# Nanobody mutations against a Hymenobacter T9SS sorting domain protein

The target was the T9SS type A sorting domain-containing protein from Hymenobacter sp. J193.

Target sequence: MNNFGILDLSGIPLAVEPDSRTPSTSMQLWPNPAQRVVQVAGLPAGQPLQFYDALGRLALTLPAPRGSAQVQLPPSLKPGVYIVRCGPATRRLVVE

Starting nanobody, numbered sequentially like the target: QVQLVESGGGLVQAGGTLKLSCAASGSISSLFLIAWYRQAPGKQRELVASILFDDFTNYADSVKGRFTISKDNAENTLYLRMNSLKPEDTAVYYCKALRFGESGVAAYWGQGTQVTVSS

Co-folded model of the target and the binder:
């Protein structure tokens, strides 16, 4: 049984508890604020990474990253507050 | 299926305080952003303040330090406390909510509540 030692990027284990049916929704993005590059971890498998702006418009979609990844933010992503969605997981990202 | 009802508007003298409420009902568990907008006569509707699912807040520069957005999850109500009101704050104030759907984002608006600040 895993409990998903969290995050595979740097050997950080997934938290805790097995079981199986309860997915970890501990998606992490850093640094936050970010400029051009953001590290991502704890992503639900097989799900694209979607960035919505503060008005709710879809600004960027990236294909499902493998596990933990370094994501390059394109220059077309303007500075601002974004809501990053990956499957059921949601996080705020400030882009500078 | 999200309904938003604003209340708390009215007439107040400059320097005064009002607290607006926006009661939300319906399919509200997936709301990720709730905000106050306002529209003064002859002007476009503008964002006043917003609050995200993680309680991160944003304010228009014109209201920073005077207005406070907050929410009460137990009552499903969004608030805007407006202090040090000025005649230029006169507008219809609208509540807006954004919800994730299966393939995108749905936006919902309330009917608006009038705020009038007299000099």
């Amino acid at each position: 049984m895993n409990n998903f030692g969290i995050l595979d990027l740097s050997g950080i284990p997934l938290a805790v508890e097995p079981d199986s049916r309860t997915p970890s929704t501990s998606m992490q993005l850093w640094p936050n604020p970010a400029q051009r590059v953001v590290q991502v971890a704890g992503l639900p498998a097989g799900q694209p990474l979607q960035f919505y702006d503060a008005l709710g418009r879809l600004a960027l979609t990236l294909p499902a990253p493998r596990g933990s990844a370094q994501v390059q933010l394109p220059p077309s992503l303007k500075p601002g507050v974004y809501i990053v969605r990956c499957g059921p997981a949601t996080r705020r990202l400030v882009v500078e | 299926q999200v309904q938003l009802v604003e209340s708390g508007g009215g007439l107040v003298q400059a320097g005064g305080t009002l607290k607006l409420s926006c009661a939300a009902s319906g399919s509200i568990s997936s709301l990720f952003l709730i905000a106050w907008y306002r529209q003064a006569p002859g002007k476009q509707r503008e964002l006043v303040a917003s609050i995200l699912f993680d309680d991160f807040t944003n304010y228009a520069d014109s209201v920073k330090g005077r207005f406070t957005i907050s929410k009460d999850n137990a009552e499903n109500t969004l608030y805007l406390r407006m202090n040090s009101l000025k005649p230029e704050d006169t507008a219809v104030y609208y509540c807006k909510a954004l919800r994730f759907g299966e393939s995108g984002v749905a936006a919902y608006w309330g009917q608006g509540t009038q705020v009038t600040v007299s000099s």

All structures and binding effects described here were predicted; none were measured.

## Design 1: F53Y/F56D/V105I

The predicted binding call for F53Y/F56D/V105I was a large loss against the starting sequence, which remained the parent. In CDR2, Phe53 had rested against target Thr90 and Arg91, and Phe56 against target Val81 and Arg92. CDR3 Val105 had met target Tyr52. The variant had no reliable pose, although replacing a ring with a charge beside target Val81 was a plausible cost.

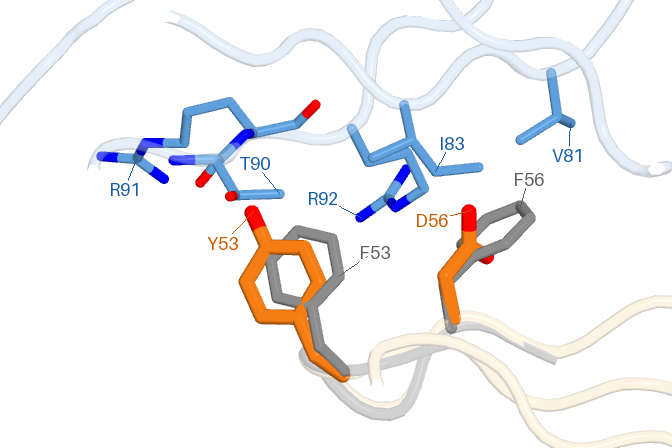
F53Y/F56D overlaid on the earlier pose, with old side chains gray, new ones orange, and target Val81, Ile83, Thr90, Arg91 and Arg92 blue. The close-ups each come from a single predicted structure, whose polar contacts are dashed; the text follows the consensus of the predictions, so the two can differ.

## Design 2: L31F/F56Y/R99Q

L31F/F56Y/R99Q was predicted to be a better binder and became the parent sequence. Tyr56 kept the ring contacts with target Val81 and Arg92 while adding a hydroxyl. Neither CDR1 position 31 nor CDR3 position 99 held a steady contact before or after, so the contacts left the gain unexplained.

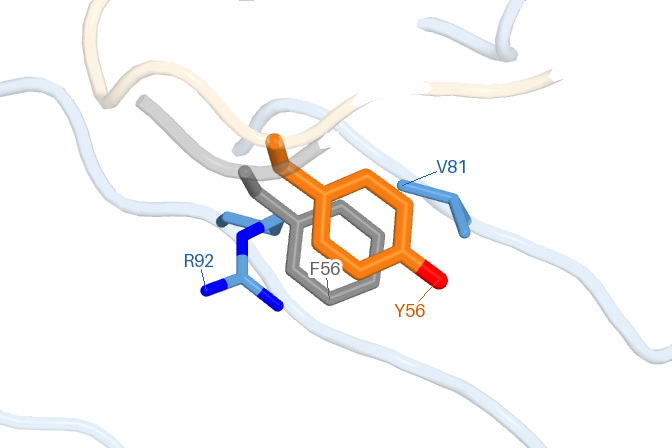
F56Y beside target Val81 and Arg92.

## Design 3: L33I/L52F/Y56P

In the modelled complex, L33I/L52F/Y56P sharply reduced affinity. CDR1 Ile33 still met target Ala54. In CDR2, Phe52 added target Val81 to leucine's partners, Ile83 and Arg92, whereas Pro56 lost Val81. The pose shifted, bringing Val105 against target Gly56. A bulkier residue 52 and the missing ring at 56 may both have disturbed the fit.

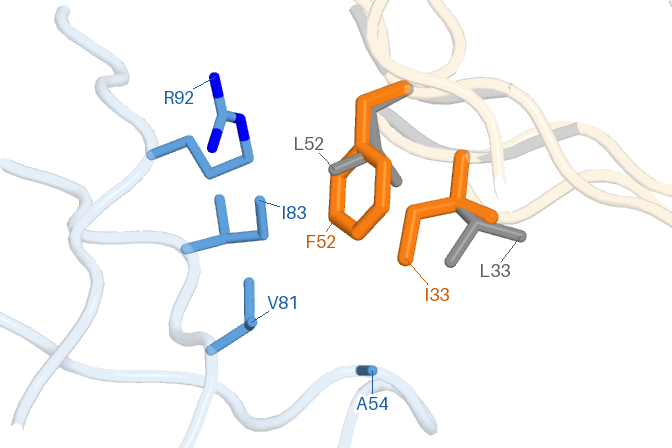
L52F/L33I near target Ala54, Val81, Ile83 and Arg92, with the old binder overlaid on the new pose.

## Design 4: S30N/G101T/S103D

The computed call for S30N/G101T/S103D was a gain, and all three mutations were carried forward. Positions 30 in CDR1 and 103 in CDR3 stayed without steady contacts. Thr101 preserved glycine's backbone hydrogen bond to target Arg85, and Gly104 formed another. The loop may have settled better around that arginine.

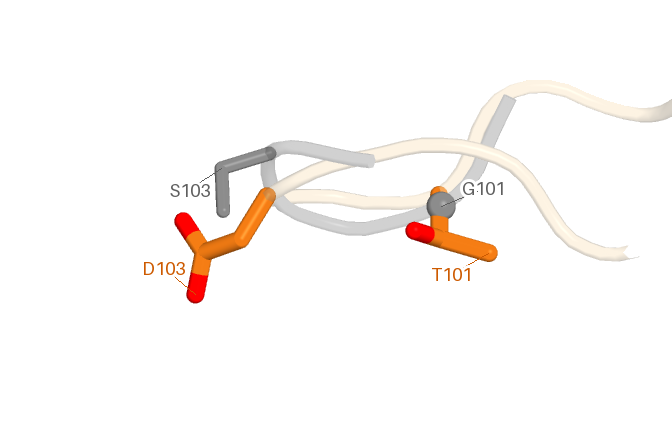
G101T/S103D, with the old binder overlaid on the new pose and no target residue near enough to draw.

## Design 5: I34M/N58L/L98N

I34M/N58L/L98N was expected to bind better and became the parent sequence. CDR2 Leu58 reached target Val81, offering a hydrophobic partner where asparagine had made no steady contact. CDR1 position 34 stayed out of contact, and CDR3 position 98 still only grazed target Leu55 and Gly56.

Elsewhere, Leu33 and framework Leu47 closed on target Leu55, and Lys96 hydrogen-bonded to its backbone. These additions apparently outweighed Phe100 leaving target Ile83.

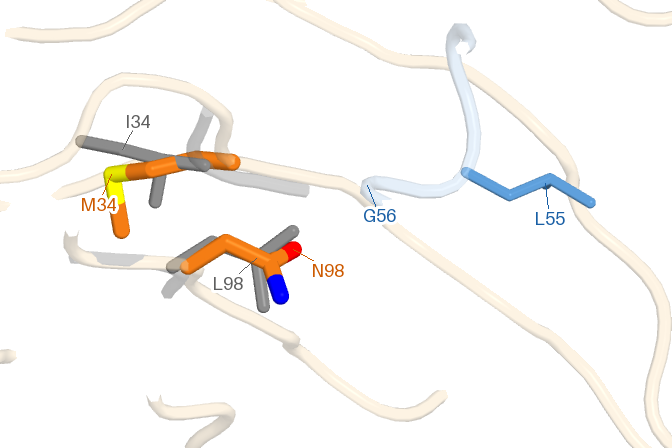
L98N/I34M with target Leu55 and Gly56.

## Design 6: L33R/D54N/L58G

For the binder in complex, L33R/D54N/L58G greatly lowered predicted affinity. No dependable pose emerged. The mutations removed the leucines that had met target Leu55 and Val81, along with the charge behind CDR2 Asp54's salt bridge to target Arg92. Any of these could have mattered.

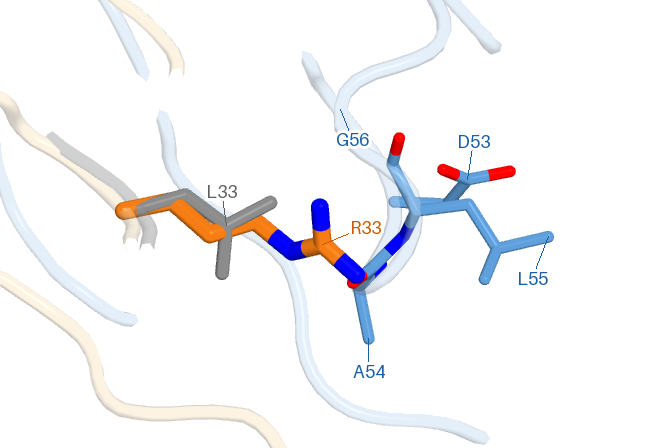
L33R overlaid on the earlier pose, near target Asp53, Ala54, Leu55 and Gly56.

## Design 7: L33V/F53T/L58V

The predicted call for L33V/F53T/L58V was a loss. Val33 no longer reached target Leu55, Val58 only brushed target Val81 and Ala54, and Thr53 gave up the ring's contacts with target Ile83, Thr90 and Arg91. The smaller side chains seemed too short, and new contacts elsewhere, including a Ser50 hydrogen bond to the target Ala54 backbone, did not compensate.

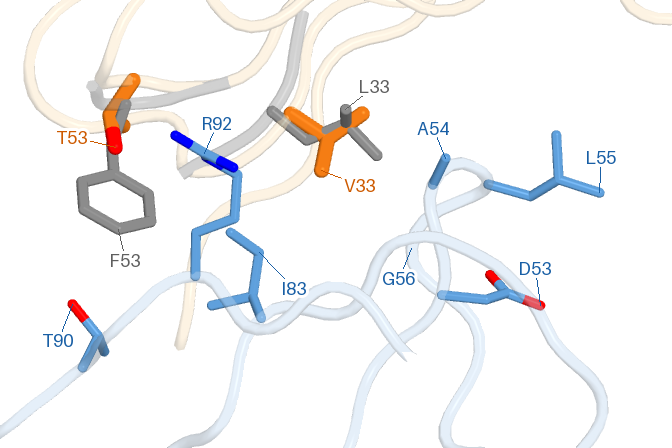
F53T/L33V with target Ala54, Leu55, Ile83, Thr90 and Arg92.

## Design 8: N30S/L58R/E102D

N30S/L58R/E102D was modelled as a worse binder. Arg58 still lay against target Val81, but brought a charge to a hydrophobic spot. The pose moved, with Ser30 and CDR3 Asp102 skimming the region around target Arg21. Phe53 traded target Ile83 for Pro23, and Leu47 lost target Leu55, probably an unfavorable exchange.

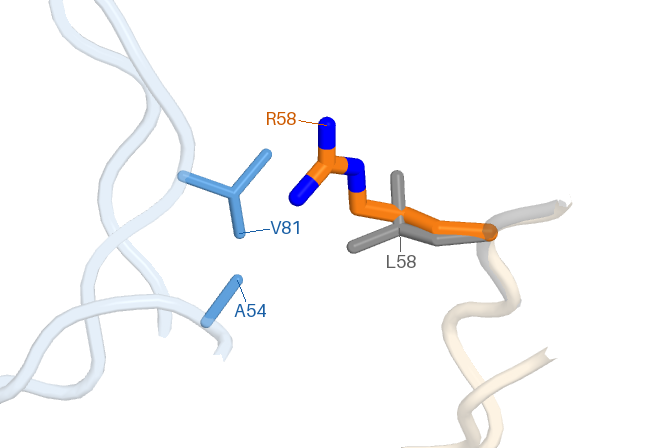
L58R near target Ala54 and Val81, with the old binder overlaid on the new pose.

## Design 9: Y56G/L58I/E102P

In the complex, Y56G/L58I/E102P reduced computed affinity. Ile58 kept target Val81 and added Ala54, while Pro102, like glutamate, hardly met target Arg85. Gly56 lost target Val81 and nearly all contact with Arg92, making the missing ring the likeliest cause.

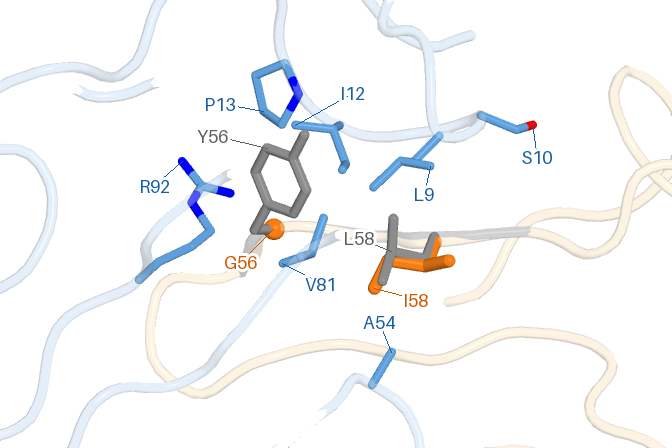
L58I/Y56G near target Ala54, Val81 and Arg92, with the old binder overlaid on the new pose.

## Design 10: L52F/G104L/V105I

The binding prediction for L52F/G104L/V105I was a large loss. Ile105 retained target Tyr52, but Leu104 lacked glycine's backbone hydrogen bond to target Arg85. Phe52 spread onto target Ala54 and Val81, and the pose shifted, as in design 3. The ring may have been too large for leucine's place, though it was never tested alone.

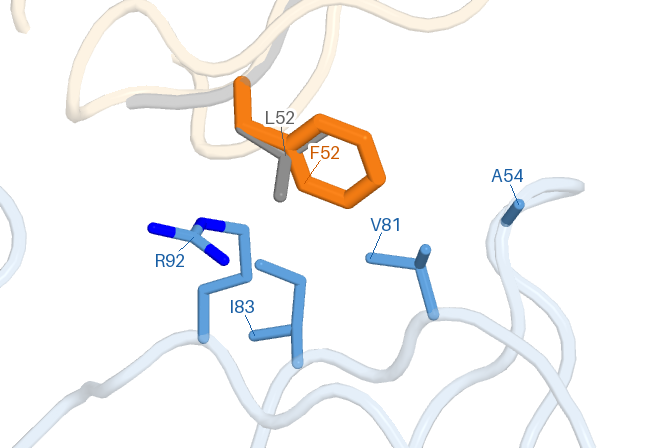
L52F near target Ala54, Val81, Ile83 and Arg92, with the old binder overlaid on the new pose.

## Design 11: D54W/L58Y/G104K

D54W/L58Y/G104K was predicted to be a much worse binder. Trp54 covered target Val81, Ile83 and Arg92 but could not form the salt bridge. In the altered pose, Tyr58 met target Leu55 instead of Val81, Leu52 lost target Arg92, and Phe53 lost target Thr90. Lys104 kept the backbone bond to target Arg85, which pointed toward CDR2 as the trouble.

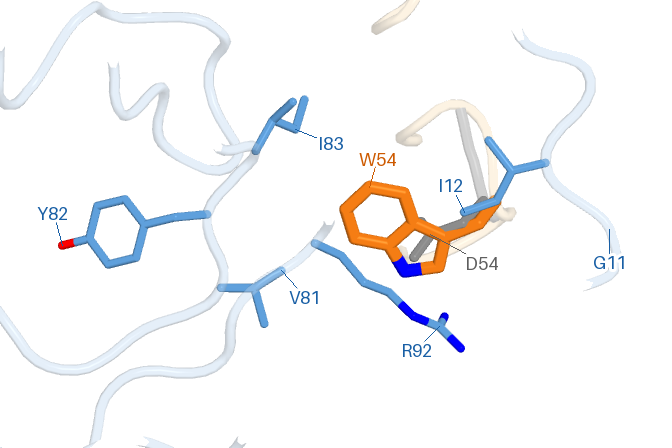
D54W near target Val81, Ile83 and Arg92, with the old binder overlaid on the new pose.

## Design 12: N30S/L58M/N98D

For the modelled complex, N30S/L58M/N98D was roughly affinity-neutral, and the parent sequence stayed. Met58 held target Val81 and added Ala54, suggesting that another flexible hydrophobic chain could serve. Ser30 made no steady contact, and Asp98 remained at the fringe of target Leu55 and Gly56.

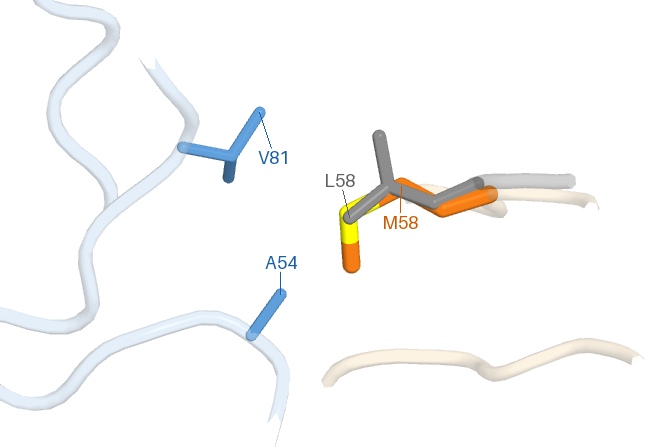
L58M beside target Ala54 and Val81.

## Design 13: L33P/F100L/T101L

The computed call for L33P/F100L/T101L was a large loss. Leu33 had met target Leu55, CDR3 Phe100 had lain against target Tyr52 and Arg85, and Thr101 had bonded to that arginine through its backbone. With no trustworthy pose, a proline-distorted CDR1 and the lost ring remained only possible explanations.

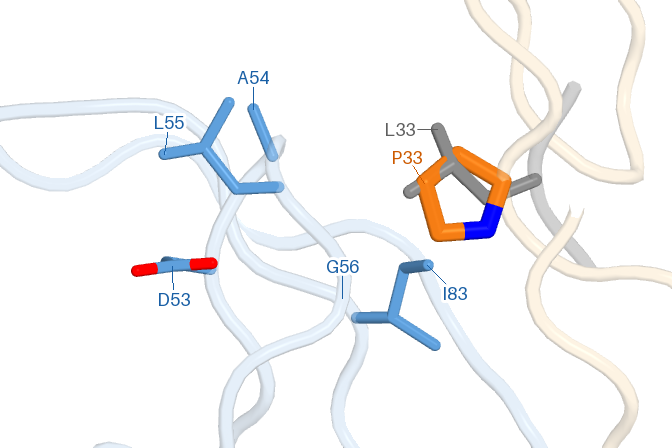
L33P with target Asp53, Ala54, Leu55, Gly56 and Ile83.

## Design 14: N30S/L58N/N98L

N30S/L58N/N98L was expected to bind worse. Ser30 again had no steady partner, and Asn58 let go of target Val81. Leu98 settled against target Gly56, but Leu33 and Leu47 both lost target Leu55. Since design 12 had tolerated Ser30, the reversions at 58 and 98 were the likelier cause.

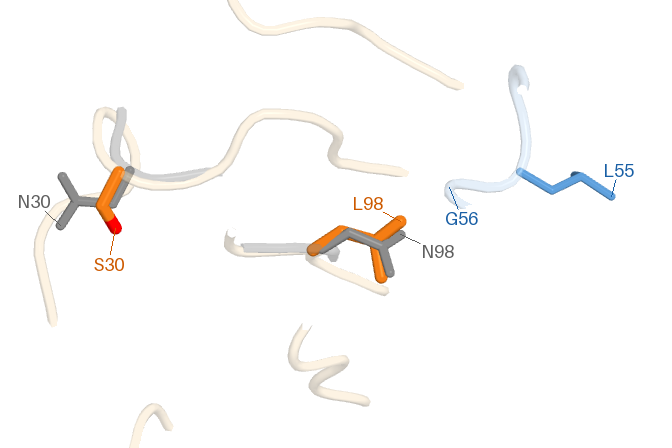
N98L/N30S with target Leu55 and Gly56.

## Design 15: L58Y/F100W/G104Y

In the complex, L58Y/F100W/G104Y strongly reduced predicted affinity. Trp100 kept target Tyr52 and Arg85 and added Ile83, but neither new tyrosine found a steady partner. Position 58 lost target Val81, and both 101 and 104 lost their backbone bonds to target Arg85. The extra bulk may have displaced CDR3.

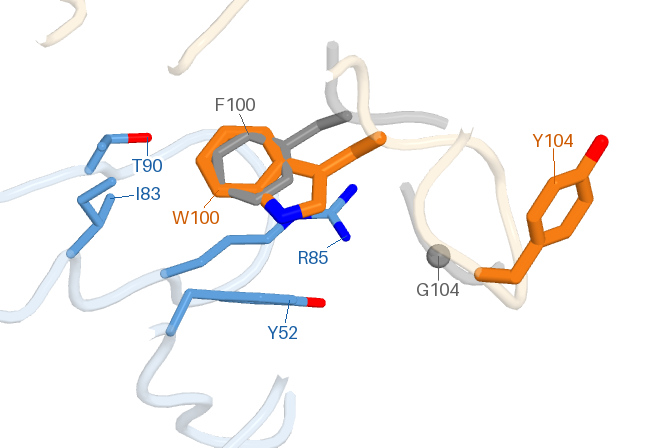
F100W/G104Y with target Tyr52, Ile83, Arg85 and Thr90.

## Design 16: N98P/F100E/T101D

The predicted call for N98P/F100E/T101D was a large loss. Glu100 formed a salt bridge with target Arg85, but the ring's packing against target Tyr52 disappeared. Pro98 and Asp101 made no steady contacts, both backbone bonds to Arg85 vanished, and Leu33 left target Leu55. One charge pair apparently could not replace that network.

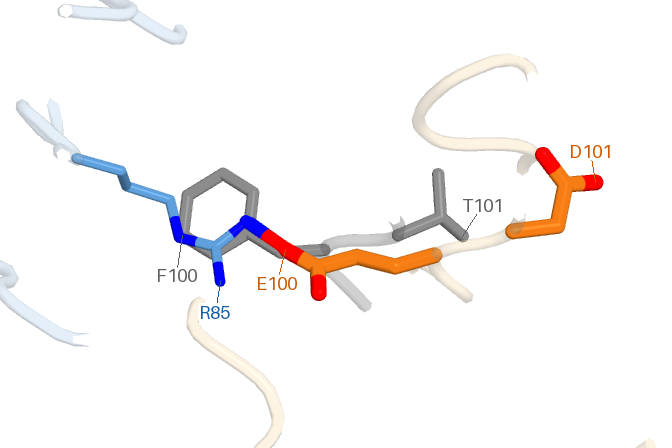
F100E/T101D near target Arg85, with the old binder overlaid on the new pose.

## Design 17: L58N/N98L/T101G

L58N/N98L/T101G was computed to be a worse binder. Gly101 kept the backbone bond to target Arg85, and Leu98 only grazed target Leu55 and Gly56. Asn58 lost target Val81, while Leu33, Leu47 and Lys96 all released target Leu55. Echoing design 14, this suggested that Leu58, Asn98 or both helped seat the binder there.

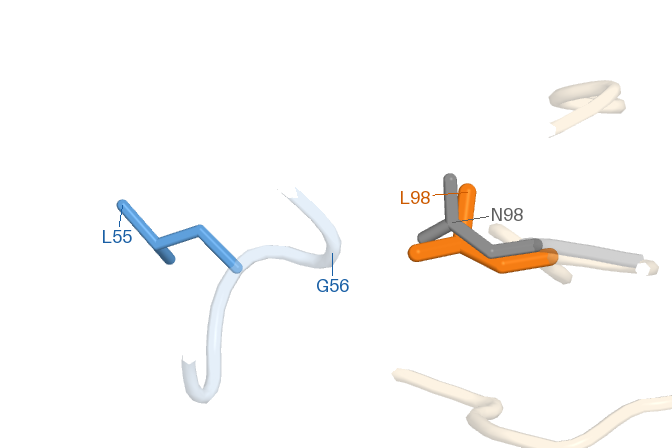
N98L beside target Leu55 and Gly56.

## What the target wants from a binder

Design 5 was the best overall, carrying the mutations of designs 2, 4 and 5. It had a confidently modelled interface and was predicted to bind far better than the starting nanobody.

Final sequence: QVQLVESGGGLVQAGGTLKLSCAASGSISNFFLMAWYRQAPGKQRELVASILFDDYTLYADSVKGRFTISKDNAENTLYLRMNSLKPEDTAVYYCKANQFTEDGVAAYWGQGTQVTVSS

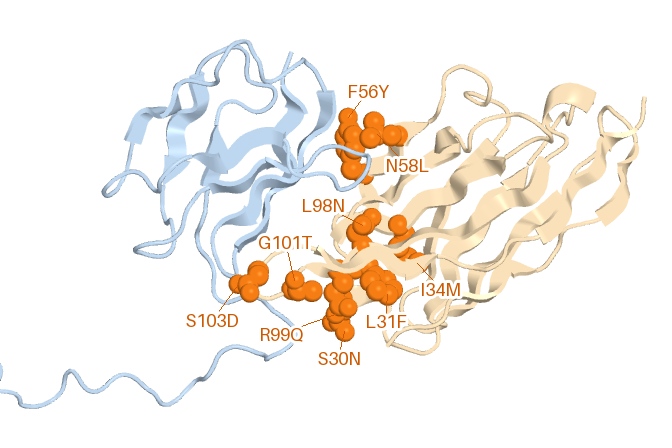
The final complex, with the target pale blue, the binder pale orange, and side chains differing from the start as orange spheres.

Mutations always came in threes, so preferences at single positions remained inferences. Over target Val81, Ile83 and Thr90 to Arg92, the predictions favored Leu52, aromatic rings at 53 and 56, leucine or methionine at 58, and Asp54 to pair with target Arg92. Binder Phe32 covered target Gly56 and Ile83.

Around target Leu55, they favored Leu33 and Leu47 for packing, Lys96 for a backbone hydrogen bond, and a small polar residue at 98. At target Tyr52 and Arg85, they favored Phe100, Val105 and a CDR3 shape that let the backbones of 101 and 104 reach the arginine.

The predictions disfavored designs that shortened the hydrophobic contact residues, removed the charge at 54, put rings at 52 or 58, or placed large side chains at 104. New contacts generally did not pay when they came at the expense of these established ones.